# Fitting a minibinder to a PAS fold surface

How can a small protein grip a surface where proline-rich loops, with exposed backbone, lie beside helices bearing aromatic, aliphatic and polar side chains? It has to cover the oily parts without stranding groups that need hydrogen bonds. The target posing this problem is a PAS fold domain-containing protein from Alphaproteobacteria.

Target sequence: MARFRAEIAPSSRPSLLIDPQPGLPIAEVNAPYEAVCGLDRKALIGQPLFLLFPDNPDDPIADGVSHLYASLKKAAESGRPHAMEVQRYDVRDGDGRFVERYWRPLNTPLTDGFGRVVFLLHQVDEVTDEVLGGKGAG

Starting 85-residue minibinder: MELEGGTERVFEDLDVEVEFFIMEEDGEFELYMMVIKDDKLIGIASKDISKDEAELVNNNIDEFIEKHKDEINKLIEEVLEKAEQ

A model of the two together, with the target as the first chain:
Amino acid sequence: MARFRAEIAPSSRPSLLIDPQPGLPIAEVNAPYEAVCGLDRKALIGQPLFLLFPDNPDDPIADGVSHLYASLKKAAESGRPHAMEVQRYDVRDGDGRFVERYWRPLNTPLTDGFGRVVFLLHQVDEVTDEVLGGKGAG
Amino acid sequence: MELEGGTERVFEDLDVEVEFFIMEEDGEFELYMMVIKDDKLIGIASKDISKDEAELVNNNIDEFIEKHKDEINKLIEEVLEKAEQ
């Protein structure tokens, strides 16, 4: 428990520790993740991942939830990291409006001394500027 | 708001798996249902429940599901219908 939290705290990569139990509650977060999602640790800890980060209801083809869930499940079941392709996953801003965002996720199962997956380490890089930066030039 | 206990159940007639968990805030309880189809989370439904019902979910979820079968199936079906749109 404490050692996993100590590993993500100094990392510059936005990171969550997710408890793999039903609901996928957030067990820990680091400062870079707070910065990219706009919520602080107090608002995140203990909350089910997909209640905090639902698909944008105004986008009928939004599929960030289904892809992230599948990746987390694959990582947990295989016992191996799973790197997702760049994913559109809109997030809410301070006014509650969904904002178009793109992410490069990596999901890594973390095991205890008995080989049981006790956390899923979810790390992301926001790549919105990379995806959209060429749009205005064309 | 605090997450309490969780479990998974297969609903073969609806071809889904449902992950159940409870959120509690200020003595009020809400049961959440993450509906999974083909290993993908396709939606989340919820239902307000009493404290006694929350205890039943934690102690014997199969009895809870049977007692509330029609409503639970309806909520799951609504998630399935929305996902098809």

All structures and binding effects here are computed, not measured. Each variant is made from the working design, the best so far, and compared with it.

## The rim of the interface

Problem: What does K40Y, on the binder's fourth strand, do?

Solution: The variant is expected to be a stronger binder and becomes the working design. Lysine only grazes the target's Ser66 and Tyr69, whereas tyrosine rests against Ser66 and Ala70, its ring probably covering the helix better. The binder's Met1 also gains contacts with target Leu24, Leu72 and Lys73, which may contribute.

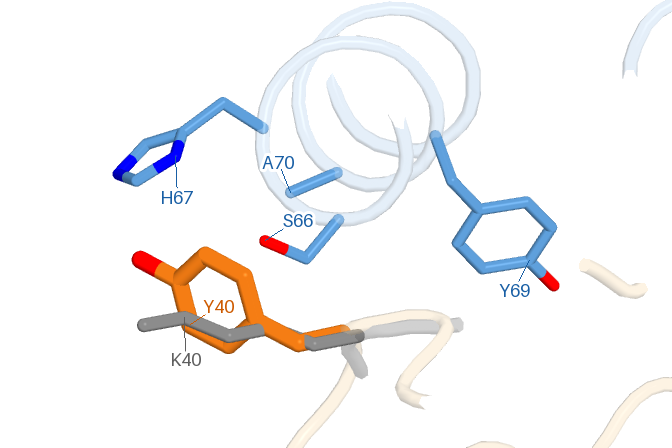
K40Y, with the old side chain gray, the new one orange, and target Ser66, His67, Tyr69 and Ala70 blue. Throughout, dashed lines are the polar contacts of just the one model drawn; the discussion ignores those that don't recur across predictions.

Problem: What follows from E4P on the first strand?

Solution: Predicted binding is about the same, so Glu4 stays. Glutamate has no lasting target contact, and proline merely brushes target Gln21. The binder's Met1 loses target Leu24 and Leu72 at no evident cost.

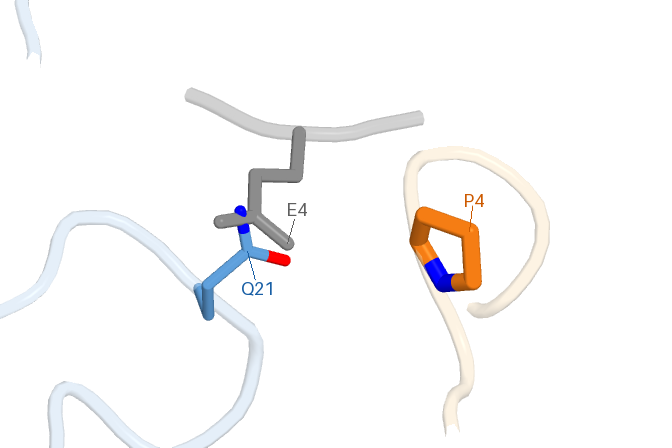
E4P near target Gln21, with the old binder overlaid on the new pose.

## The middle of the sheet

Problem: How does F21A, on the second strand, fare?

Solution: A far weaker binder is expected, and Phe21 stays. Its ring lies against target Pro22, Gly23, Pro48 and Leu51, while the alanine variant cannot be placed reliably. A methyl group presumably leaves that nonpolar space unfilled.

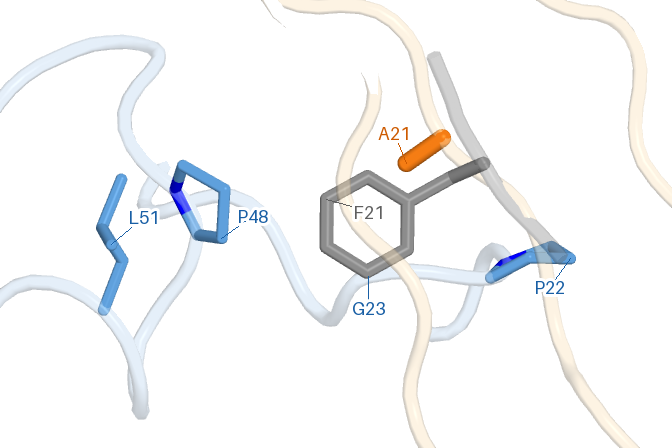
F21A beside target Pro22, Gly23, Pro48 and Leu51.

Problem: What about F21Y?

Solution: This variant is expected to be a weaker binder and is dropped. Tyrosine keeps target Pro22, Gly23 and Pro48 but loses Leu51, and the binder's Met1 loses target Leu24, Leu72 and Lys73. The added hydroxyl may fit poorly in these oily surroundings and displace the ring.

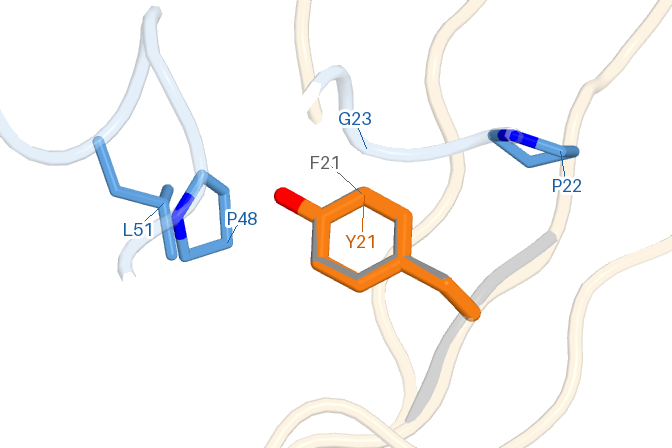
F21Y beside target Pro22, Gly23, Pro48 and Leu51.

## Across the strands

Problem: What happens when L3I and E4M on the first strand join E19F on the second and L41H on the fourth?

Solution: The combination is expected to be a far weaker binder and is discarded. Beforehand, Leu3 touches target Pro20, Glu4 has no steady partner, Glu19 hydrogen-bonds to target Tyr69, and Leu41 nestles among target Phe50, Val65 and Tyr69. Afterward, no dependable complex emerges. Removing a hydrogen bond and putting polar histidine in a hydrophobic patch are plausible causes, but neither is isolated.

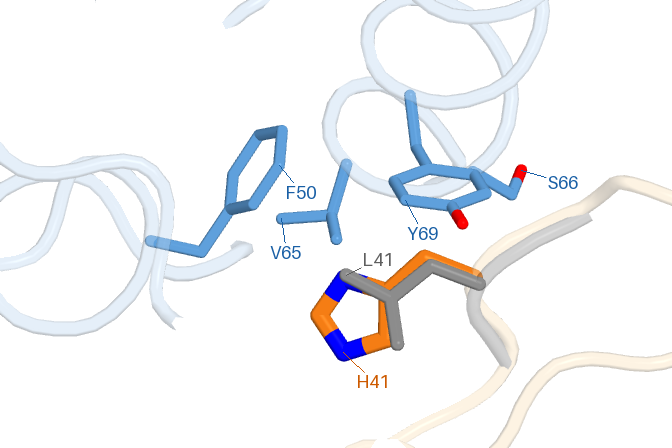
L41H, overlaid on the earlier pose, with target Phe50, Val65, Ser66 and Tyr69.

Problem: What is the effect of L3Y?

Solution: It is expected to give a stronger binder and is carried forward. In place of leucine's contact with target Pro20, tyrosine leans on Pro25 and hydrogen-bonds to the Pro22 backbone. A ring with a polar tip seems well suited to this loop.

Elsewhere, the binder's Glu19 gains contact with target Pro22 and a hydrogen bond to the Gly23 backbone. The binder's Met1 trades target Leu24, Leu72 and Lys73 for a backbone hydrogen bond to Gln47.

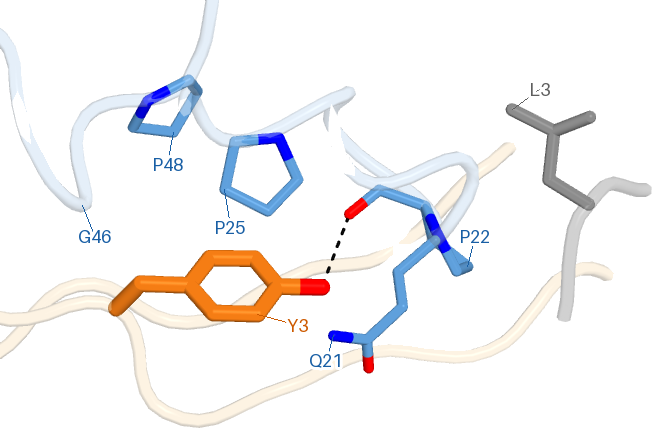
L3Y near target Gln21, Pro22, Pro25, Gly46 and Pro48, with the old binder overlaid on the new pose.

Problem: How does L41I compare with the working design?

Solution: It is expected to be a far weaker binder, so Leu41 remains. Both isomers contact target Phe50, Val65 and Tyr69, and isoleucine even adds a backbone hydrogen bond to Ser66. The contacts do not explain the loss, though branching nearer the backbone may spoil the fit.

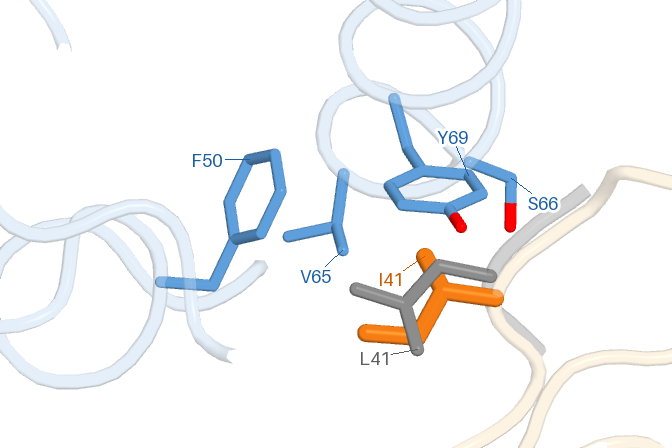
L41I beside target Phe50, Val65, Ser66 and Tyr69.

## The sheet and its supporting helices

Problem: What does N73D do in the binder's second helix?

Solution: Expected binding is essentially unchanged, and the mutation is left out. Neither residue has a stable target contact, so the added charge probably goes unfelt.

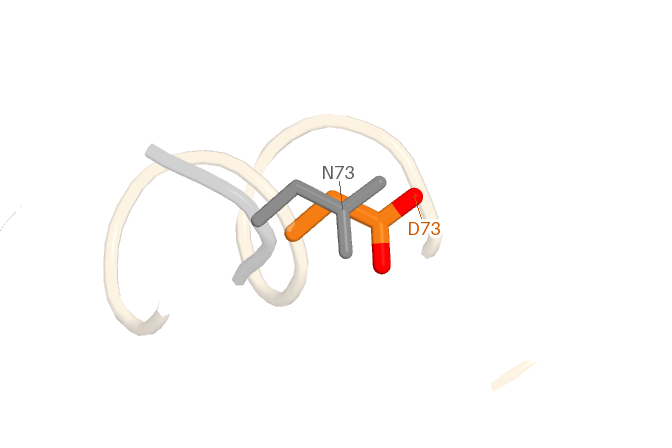
N73D, with no target residue near enough to draw.

Problem: What comes of combining E19D, Y32S, M34L and Y40F across the second, third and fourth strands?

Solution: The expectation is a far weaker binder, and none is kept. Asp19 still meets target Pro22 but loses glutamate's hydrogen bond to Gly23 and all contact with Tyr69. Ser32 only skims target Leu51, which tyrosine covers. Leu34 keeps target Gly23 but lacks methionine's reach to Tyr69, while Phe40 preserves the contacts with target Ser66 and Ala70. Shortened side chains likely explain the result, though no single mutation can be blamed.

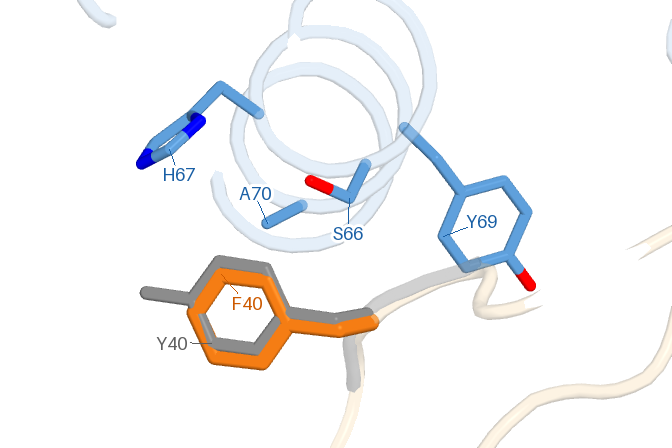
Y40F beside target Ser66, His67, Tyr69 and Ala70.

## The amino-terminal edge and outlying positions

Problem: How do E2K, Y3I and T7A on the first strand fare with S46K on the fourth?

Solution: Together they are expected to make a weaker binder and are set aside. Ile3 touches target Gly23 and Pro25 but cannot supply tyrosine's hydrogen bond to Pro22. The binder's Glu19 also loses its bond to target Gly23. Binder positions 2 and 46 remain without steady partners, and position 7 still grazes target Pro22. The lost hydrogen bonds are a likely, but unisolated, cause.

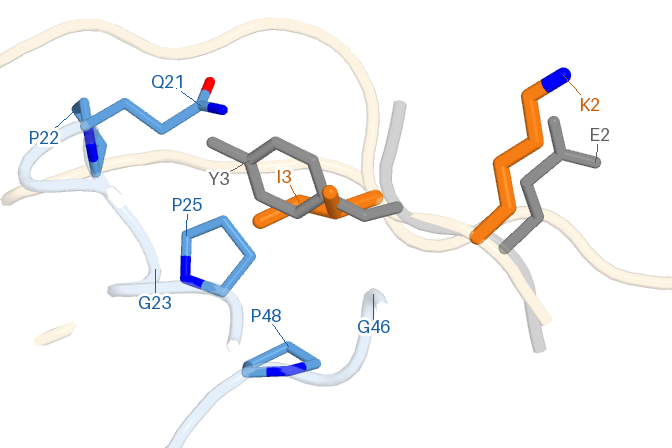
Y3I and E2K with target Gln21, Pro22, Gly23, Pro25, Gly46 and Pro48.

Problem: What results from M1G at the terminus, T7Q and E8T on the first strand, and D70G in the second helix?

Solution: This variant is expected to be a stronger binder, and all four mutations enter the working design. Gly1 retains methionine's backbone hydrogen bond to target Gln47, which needs no side chain. Binder positions 7 and 8 brush target Pro22 before and after, and position 70 has no steady partner in either. These unchanged contacts leave the gain unexplained.

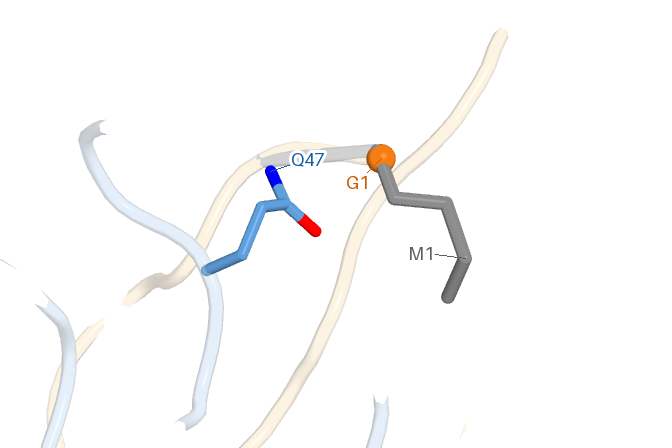
M1G beside target Gln47.

Problem: What does L14F do in a binder loop?

Solution: An about equally strong binder is expected, so Leu14 stays. Neither side chain settles on the target, so the ring apparently has nothing to cover.

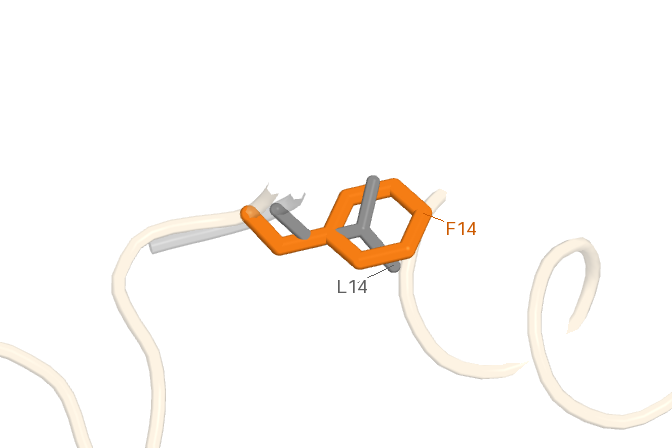
L14F, with no target residue near enough to draw.

## The helix-facing side and beyond

Problem: How does L41N fare?

Solution: It is expected to be a far weaker binder and is rejected. Leucine sits against target Phe50, Val65 and Tyr69, but with asparagine the binder has no trustworthy placement. An amide of similar size is probably too polar for this patch.

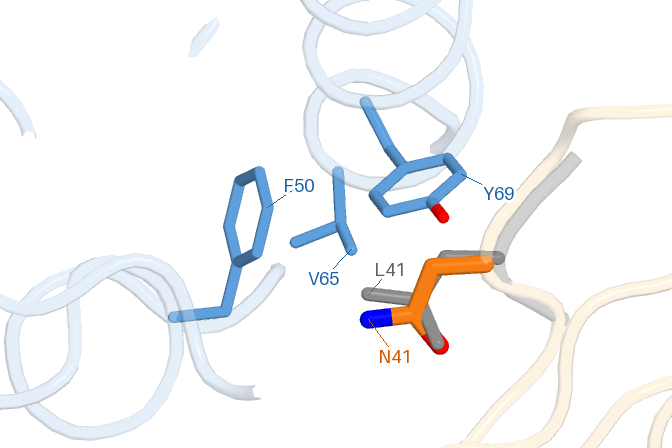
L41N, overlaid on the earlier pose, with target Phe50, Val65 and Tyr69.

Problem: What is the effect of Y40R?

Solution: Predicted binding holds roughly level, and Tyr40 stays. Arginine replaces ring contacts on target Ser66 and Ala70 with a hydrogen bond to Ser66, while the binder's Glu17 loses a salt bridge to target Lys73. The new bond may offset the losses.

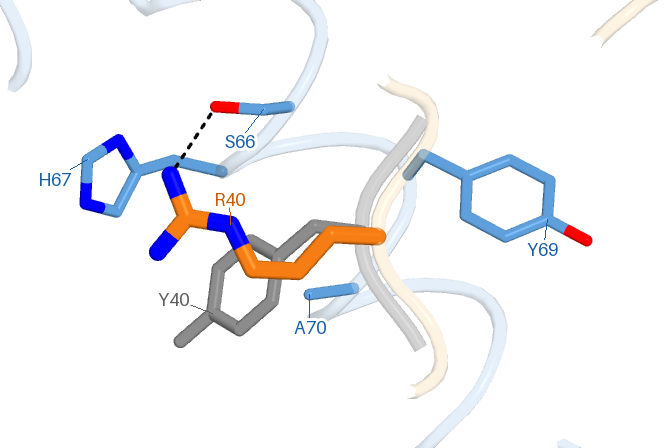
Y40R beside target Ser66, His67, Tyr69 and Ala70.

Problem: What follows from N59A in the binder's first helix?

Solution: The variant is expected to bind about as well and is not adopted. Neither residue consistently meets the target, which probably explains the indifference.

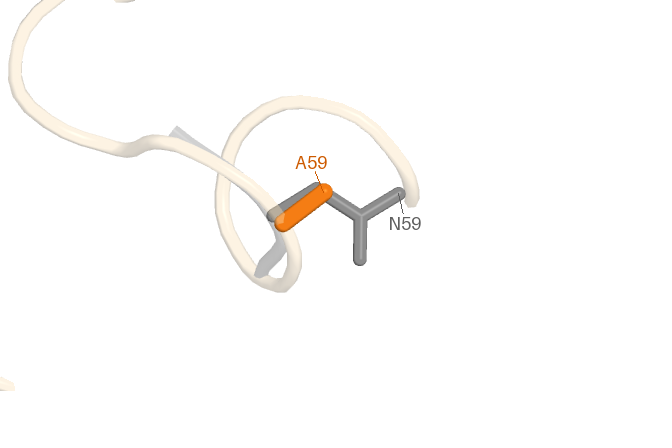
N59A, with no target residue near enough to draw.

Problem: What does I36L do on the third strand?

Solution: A weaker binder is expected, so Ile36 stays. Both isomers lie against target Tyr69, but the salt bridge from binder Glu17 to target Lys73 disappears. Y40R loses that bridge without a net penalty, so side-chain shape may also matter here.

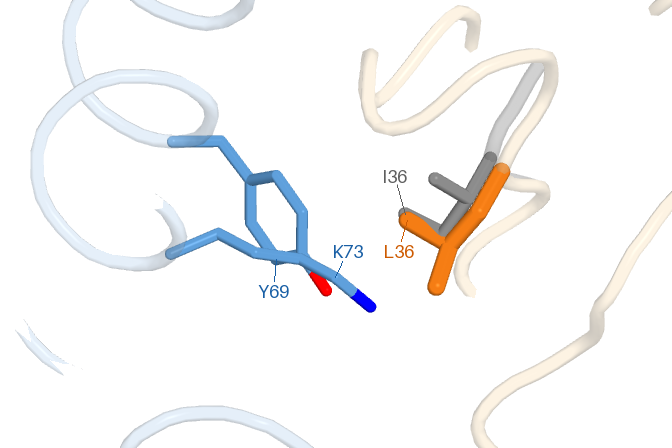
I36L beside target Tyr69 and Lys73.

## What this target wants

The best design carries M1G, L3Y, T7Q, E8T, K40Y and D70G, and is expected to be a far stronger binder than the start.

Final sequence: GEYEGGQTRVFEDLDVEVEFFIMEEDGEFELYMMVIKDDYLIGIASKDISKDEAELVNNNIDEFIEKHKGEINKLIEEVLEKAEQ

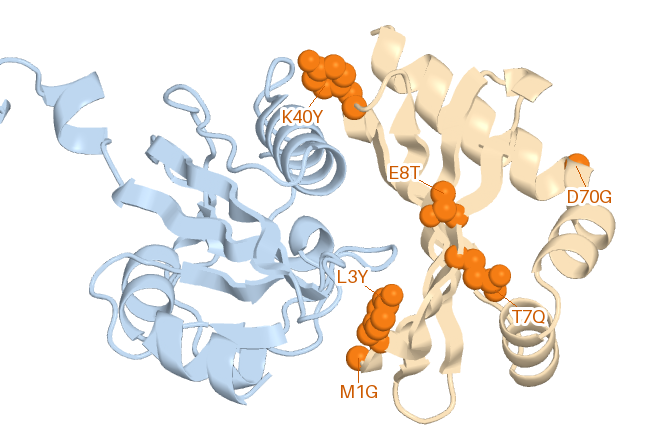
The final complex, with the target pale blue, the binder pale orange, and side chains differing from the start as orange spheres.

The predictions favor two closely fitted hydrophobic anchors: Phe21 against target Gly23, Pro48 and Leu51, and Leu41 against target Phe50, Val65 and Tyr69. At the edges they favor Tyr3, which offers the target's proline-rich loop both a ring and a hydrogen bond, and tyrosine or arginine at position 40, facing target Ser66.

Between these, they favor Ile36 on target Tyr69. They also support keeping the reach of binder Glu19, Tyr32 and Met34, although that evidence comes only from combined mutations. Single changes at the outlying binder positions 4, 14, 59 and 73 offer little. The predictions argue against shrinking Phe21, adding polarity to either anchor, or treating leucine and isoleucine as interchangeable at positions 36 and 41.